A minibinder for a PadR family transcriptional regulator

The surface covered by this binder belongs to a DNA-binding PadR family transcriptional regulator from Bacillota. It spans helices, neighboring strands and a loop, and mixes aromatic side chains with charged ones. The binder was a three-helix protein of 63 residues. All structures and binding effects described here were computed, not measured.

Target sequence: MATDISKDLIRGHTDTIVLNILAQGDSYGYQIAKTVRMLSQNQYEINEATLYTIFRRLTKADAIESYWGDESQGSRRKYYHITNAGQTMLTDAQAAWDFAKVVIDELVTGQVPNPSGKPNVKVAGDEEI

Starting binder: SDLEYAEYLTNIAMRYYFSGNDEKAARLGRYVKRFMERNLGDVDDEDVDDLFDLLDDFLEEFQ

Modelled complex:
Amino acid sequence: MATDISKDLIRGHTDTIVLNILAQGDSYGYQIAKTVRMLSQNQYEINEATLYTIFRRLTKADAIESYWGDESQGSRRKYYHITNAGQTMLTDAQAAWDFAKVVIDELVTGQVPNPSGKPNVKVAGDEEI
Amino acid sequence: SDLEYAEYLTNIAMRYYFSGNDEKAARLGRYVKRFMERNLGDVDDEDVDDLFDLLDDFLEEFQ
Repeated sequence: MATDISKDLIRGHTDTIVLNILAQGDSYGYQIAKTVRMLSQNQYEINEATLYTIFRRLTKADAIESYWGDESQGSRRKYYHITNAGQTMLTDAQAAWDFAKVVIDELVTGQVPNPSGKPNVKVAGDEEI
Repeated sequence: SDLEYAEYLTNIAMRYYFSGNDEKAARLGRYVKRFMERNLGDVDDEDVDDLFDLLDDFLEEFQ
């Protein structure tokens, strides 16, 4: 039975998720929400209020810019574009996540570094495993 | 609950905002804030406080 992912588990990563989507091309709120739902296989749905908060924070950090698209039926859509600063932020966040996910998984499951003969993690006070 | 209703309406207001319908977004946002003041104003709850803060930030868009 599928259940929604814990908000606590995904919190802190939503900025990176949005930036990664925008790195694939400019987009707007509804489409970003749809993409998140699709990529998570319906395990996570990001609501409009959360997106607003994310967009406001990323705009203040100069990581994204907004512009208005074409008008349709008297309404227009606000599009977002990732900046060069946003791309750098995304790259750094992805690298940080790649490292953290291994460490967290090992800590949560009680796993030890692989036995390949080269340590992946240096333990305090111990130069080798 | 009153908080769940306020959250639901806030998401609708945000949808109007993202579609460029500032008039409906602002009207619904102000309605939700007044609803919260009447029904949740005395509630000491972190989620209620966060929603008040979000609505205040949101409504500044229409000043």

Each step edited the working design, meaning the best binder found up to that point. Edits always refer to binder residues.

Step 1. T10V, Y17F and S19M, all in helix 1, were strongly favored by the calculation and became part of the working design. The starting binder had no reliable placement on the target. Now F17 lay against target W68 and K78, while M19 rested on target Y30 and made a backbone hydrogen bond to target R77. V10 had no lasting contact. A more hydrophobic helix end plausibly suited these aromatic neighbors, though no single edit can take the credit.

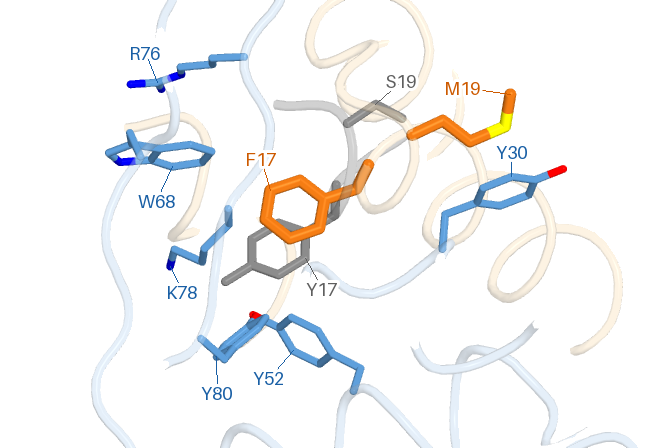
Y17F and S19M near target Y30, W68 and K78, with old side chains gray, new ones orange and target residues blue. Only one of the repeated predictions is pictured each time, with dashes for its possible hydrogen bonds; some don't hold up in repeat predictions, and the text doesn't count them.

Step 2. The calculation strongly disfavored R15M, F17K and D22S. Binder R15 and D22 had formed salt bridges with target E48 and R76, respectively, and the variant could not be placed with confidence. It removed both charges and put a lysine where F17 had met the positive target K78. Any of these changes could have hurt.

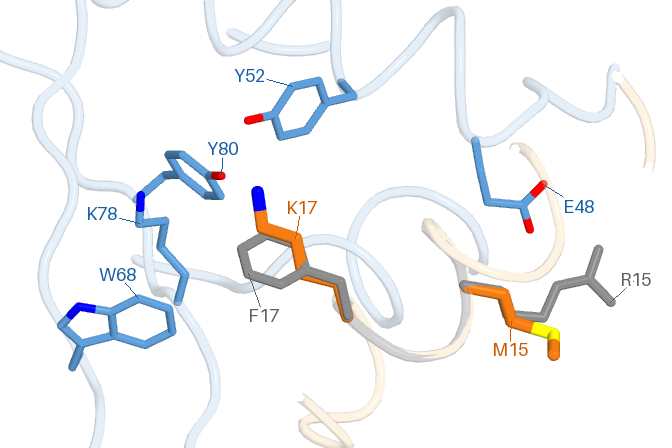
F17K and R15M laid onto the earlier pose, near target E48, W68 and K78.

Step 3. G20D, in the loop after helix 1, was strongly disfavored. The glycine had made a backbone-to-backbone hydrogen bond with target R76, and with aspartate no dependable binding geometry emerged. Despite the nearby target arginines, a negative charge did not help, perhaps because this turn needs glycine's small size or backbone freedom.

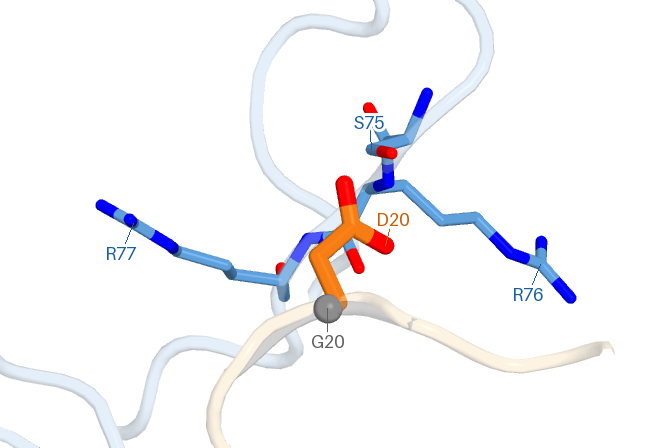
G20D laid onto the earlier pose, beside target S75, R76 and R77.

Step 4. M19F was disfavored by the calculation. Like methionine, phenylalanine lay against target Y30 and kept the backbone hydrogen bond to target R77, so the contacts do not explain the difference. The flexible methionine may simply have fitted the tyrosine better than a rigid ring.

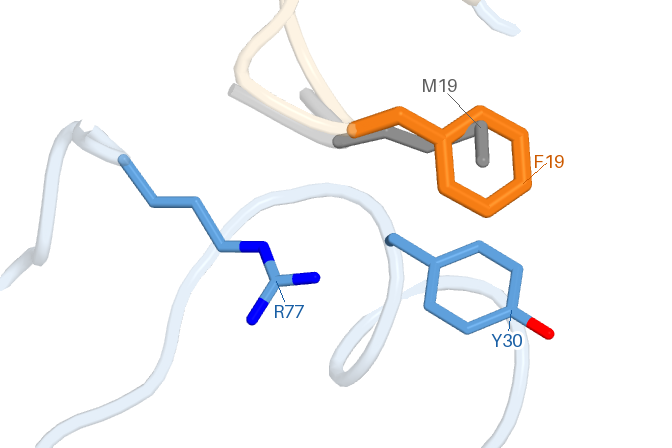
M19F beside target Y30 and R77.

Step 5. Together, R15A, F17W and D22P were strongly disfavored. A15 still touched target E48 but could form no salt bridge. W17 kept target K78 while trading target W68 for Y52, and P22 only grazed target R76, where aspartate had paired with the charge. Losing two salt bridges is a plausible cause, but cannot be separated from the larger ring.

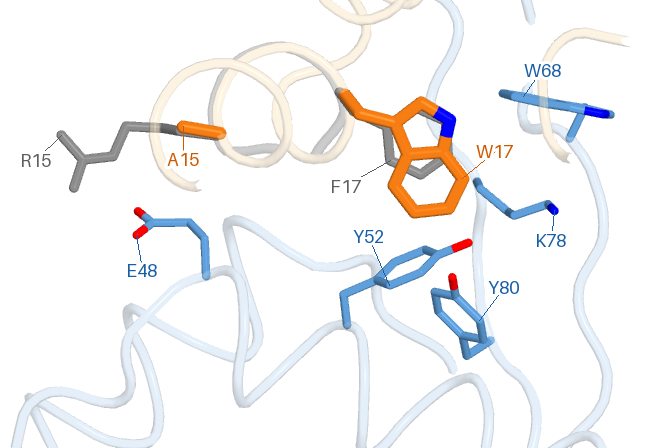
F17W and R15A near target E48, Y52, W68 and K78.

Step 6. The calculation strongly favored D22F, E37D and L55F, and all three were carried forward. Early in helix 2, F22 replaced the salt bridge to target R76 with packing against both that arginine and target W68. Binder F18 also gained a backbone-to-backbone hydrogen bond with target Y30. Neither binder position 37 nor 55 held a steady contact before or after. A ring suits the flat faces of tryptophan and arginine, making F22 a plausible contributor, though the other edits may have acted through the fold.

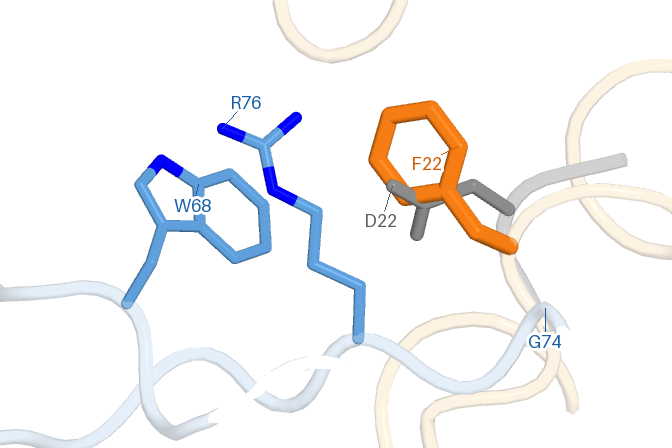
D22F beside target W68, G74 and R76.

Step 7. N11Y, in helix 1, was strongly disfavored. The asparagine had nestled against target N47 and E48 and hydrogen-bonded to the backbone of target E48 and A49. Tyrosine only brushed the first two and made neither bond. Its long ring probably could not put a polar group where the short amide had been.

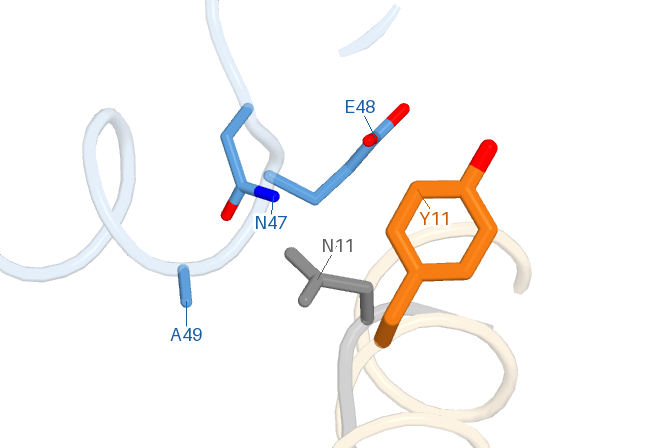
N11Y beside target N47, E48 and A49.

Step 8. N11K was also strongly disfavored by the calculation. Lysine touched target E48, but lost the contact with target N47 and the hydrogen bonds to the backbone. No salt bridge appeared in their place, suggesting that hydrogen-bond geometry mattered more here than opposite charge.

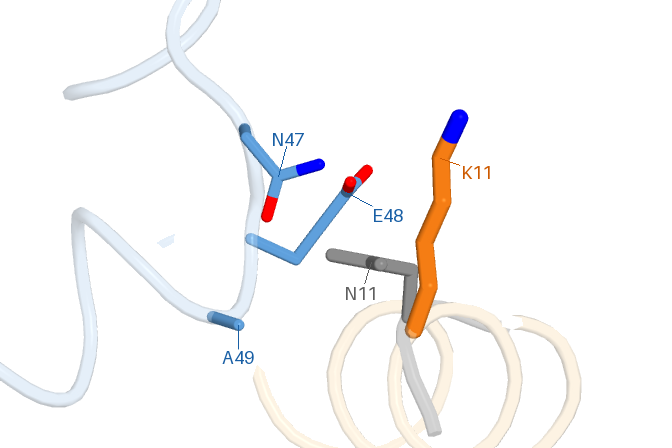
N11K beside target N47, E48 and A49.

Step 9. The combination of N11Y, G20Y and E61F was strongly disfavored, and yielded no convincing complex. Binder G20 had hydrogen-bonded through its backbone to target S75 and R76. In helix 3, E61 had made a hydrogen bond to target Y52 and a salt bridge with target K78, both impossible for phenylalanine. Since N11Y was already costly alone, the share of the other two edits is unknown.

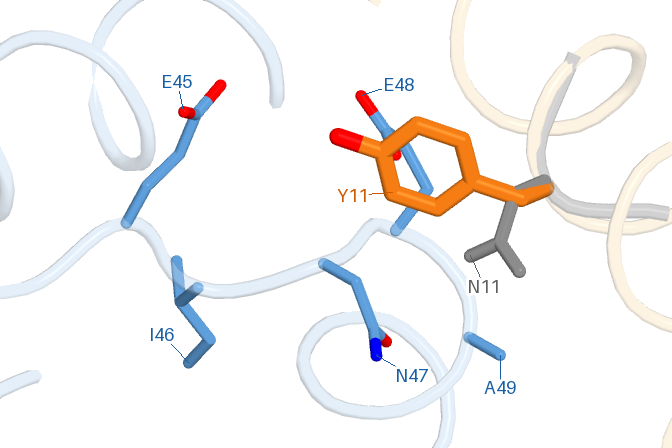
N11Y laid onto the earlier pose, near target N47, E48 and A49.

Step 10. N11I, M19R and F58H were strongly disfavored as a group, leaving the binder's position uncertain. Isoleucine lacked the amide that had bonded to the target backbone. The other edits put more polar side chains where M19 had met target Y30 and F58 had met target Y52, so three contact points were altered at once.

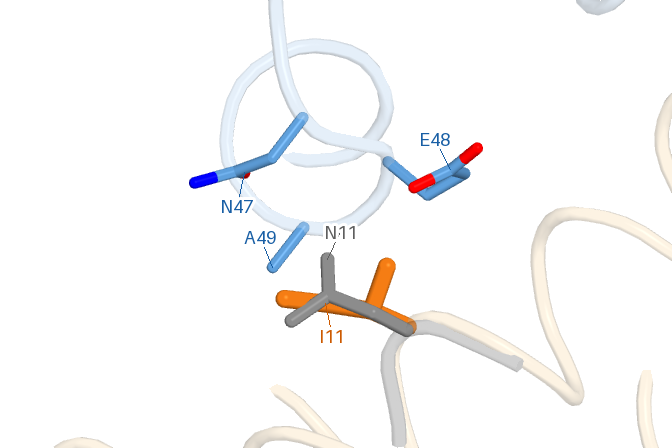
N11I laid onto the earlier pose, beside target N47, E48 and A49.

Step 11. The calculation strongly disfavored N11S, F17Y and F22D, and found no reliable arrangement of the two chains. Serine may have been too short to reproduce the bonds of binder N11. The other edits restored starting residues, replacing both phenylalanines that lay against target W68 with more polar groups. Their separate effects were not resolved.

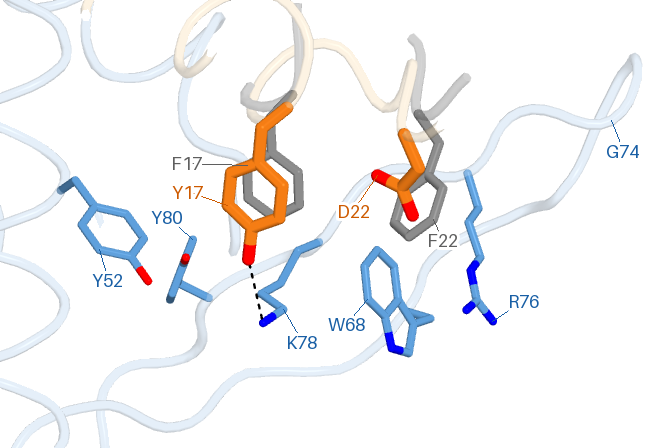
F17Y and F22D near target W68, R76 and K78.

Step 12. M19Y, E23S and L54Q were strongly disfavored. Y19 kept methionine's contacts, and S23 lost only a glancing touch on target G74. In helix 3, Q54 exchanged leucine's packing against target A49 and Y52 for hydrogen bonds to target T53 and the A49 backbone. Binder E61 also stopped packing against target Y52. The new polar bonds may have been poor compensation for uncovering that ring.

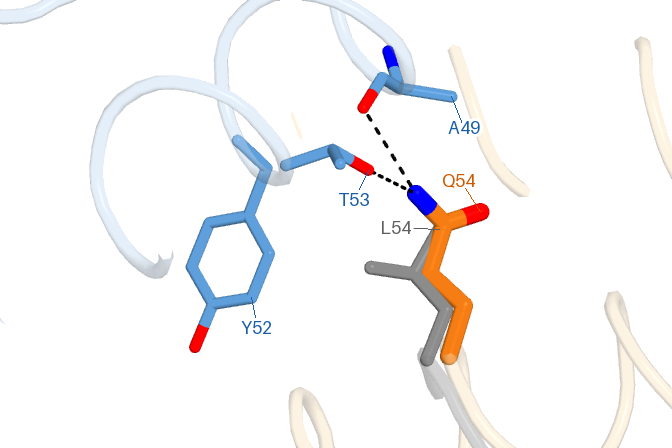
L54Q beside target A49, Y52 and T53.

Step 13. G20W was strongly disfavored by the calculation. Where glycine had held target S75 and R76 through backbone hydrogen bonds, tryptophan left no trustworthy placement. An acidic and a bulky aromatic replacement had now fared alike, which suggests that this turn had little tolerance for a side chain.

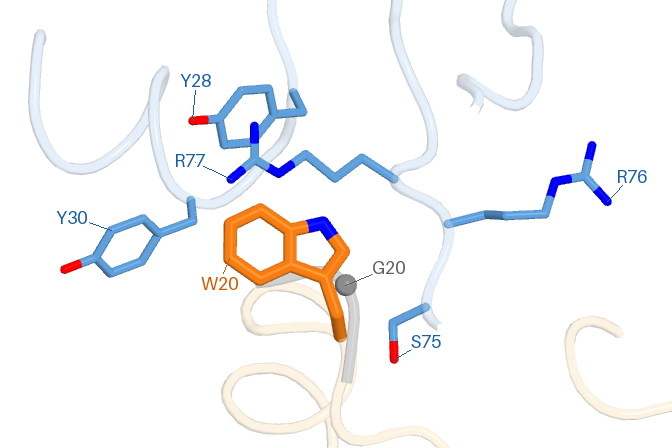
G20W near target Y28, Y30, S75, R76 and R77.

Step 14. The calculation strongly disfavored F58L, in helix 3. Phenylalanine had rested against target Y52, and the leucine variant could not be positioned confidently. Hydrophobic character alone was apparently insufficient. The ring may have been needed to meet the tyrosine, to support the binder's own helices, or both.

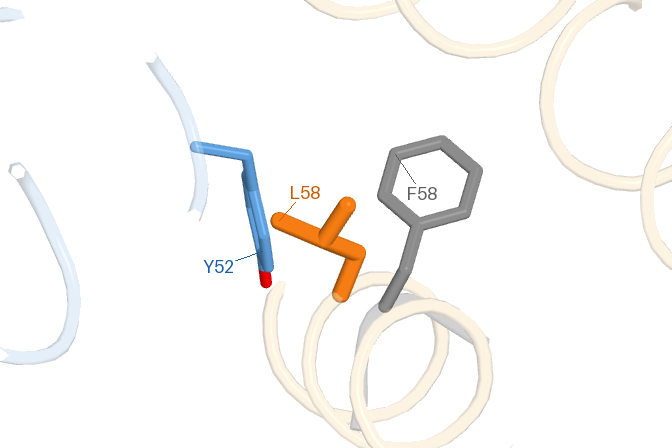
F58L laid onto the earlier pose, beside target Y52.

Step 15. I12A, in helix 1, was favored by the calculation and entered the working design. Neither residue made a steady contact with the target, so the interface offers no direct explanation. Alanine's preference for helices may have helped the segment carrying binder N11 and R15.

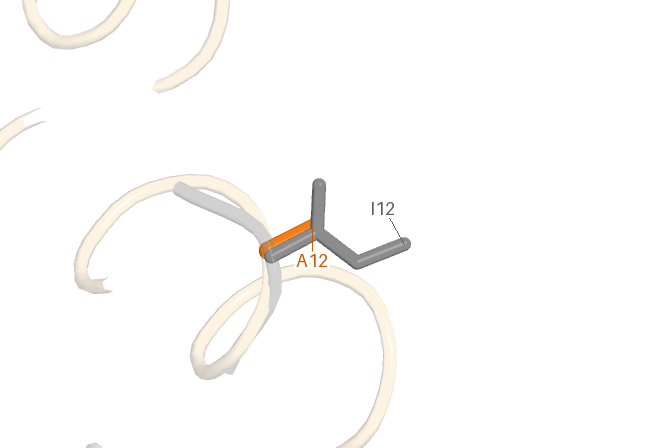
I12A, with no target residue close enough to be drawn.

Step 16. N11S, F18E and M19G were strongly disfavored, with no credible binding mode remaining. Binder F18 had sat among target G29, Y30, E48, L51, Y52 and F55. Glutamate would bring a charge into this largely nonpolar pocket, next to the like charge of target E48. That is a likely penalty, but the step also shortened binder N11 and removed the methionine that covered target Y30.

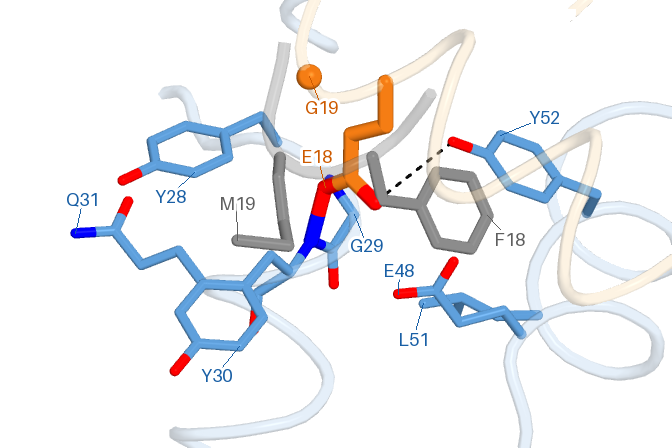
F18E and M19G near target G29, Y30, E48, L51 and Y52.

Step 17. M14F, in helix 1, was strongly disfavored. Both side chains touched target E48, A49 and Y52, leaving the large effect unexplained by contacts. A narrow, flexible chain may have filled this space more comfortably than a ring.

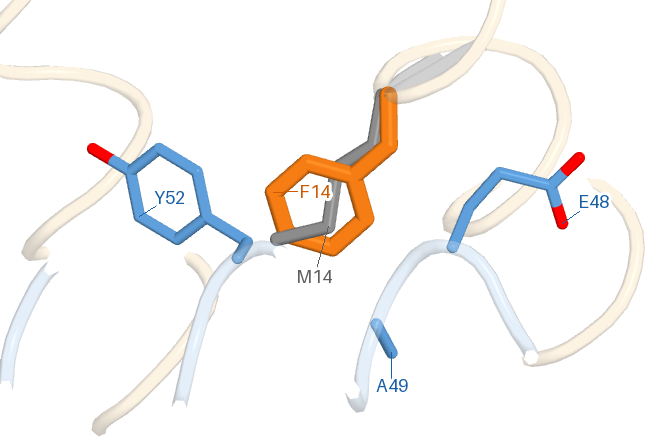
M14F beside target E48, A49 and Y52.

Step 18. The calculation disfavored F22N, D53E and E61N. N22 still touched target W68, but hydrogen-bonded to the backbone of target R76 instead of packing against it. Binder position 53 only skimmed target R56 either way. N61 hydrogen-bonded to target Y52 and K78, losing glutamate's packing and salt bridge, while binder D57 gained a hydrogen bond to target Y52. The added bonds seemingly did not repay the lost packing and charge pairing.

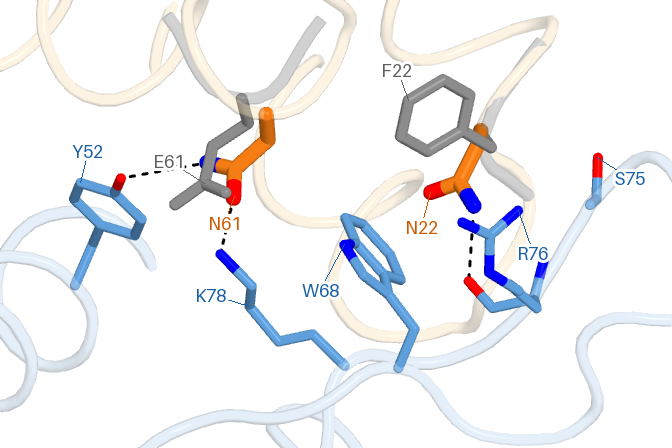
E61N and F22N near target Y52, W68, R76 and K78.

Step 19. L54F was strongly disfavored by the calculation. Leucine had contacted target A49, Y52 and T53, whereas phenylalanine reached only the first two. Since both are hydrophobic, the difference probably lay in shape, with branched leucine fitting this helix surface more closely.

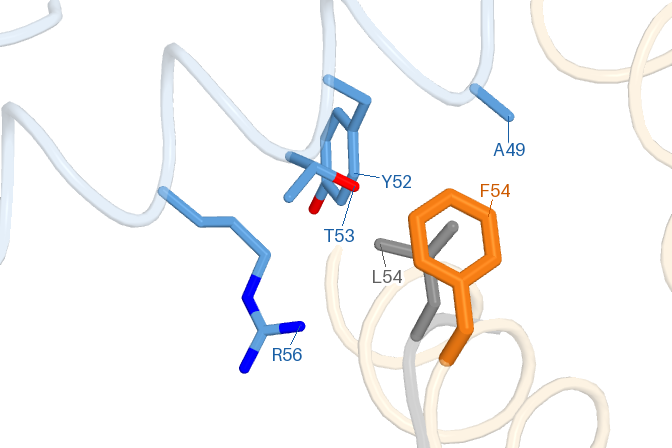
L54F beside target A49, Y52, T53 and R56.

The best design was the one from step 15, carrying T10V, I12A, Y17F, S19M, D22F, E37D and L55F. The calculation strongly favored it over the start and predicted its interface with confidence.

Final binder: SDLEYAEYLVNAAMRYFFMGNFEKAARLGRYVKRFMDRNLGDVDDEDVDDLFDLFDDFLEEFQ

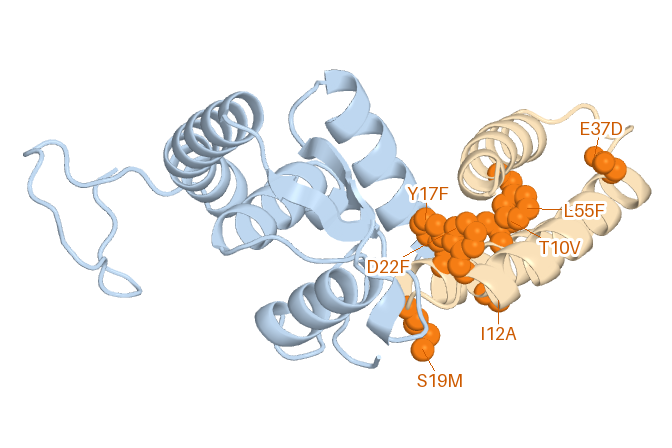
The whole final complex, with the target pale blue, the binder pale orange and side chains that differ from the start as orange spheres.

Against this target, the predictions favored a hydrophobic center bordered by well-placed polar groups. Binder F18 filled the pocket between target Y30 and Y52, F17 and F22 met target W68, and L54 and F58 covered target Y52. Single edits supported methionine over phenylalanine at binder positions 14 and 19, leucine over phenylalanine at 54, and phenylalanine over leucine at 58. They also supported asparagine at 11 and glycine at 20, both of which bonded to the target backbone. Binder R15, D57 and E61 paired with target E48, R56 and K78, respectively, although none of these salt bridges was tested alone.

The predictions argued against longer side chains at binder position 11, replacing the loop glycine, and adding rings where aliphatic chains already fitted. Polar replacements at binder positions 17, 18, 22 and 54 also looked unpromising, though only combined edits tested them. Positions away from the interface deserve attention too, since I12A improved predicted binding without any steady contact with the target.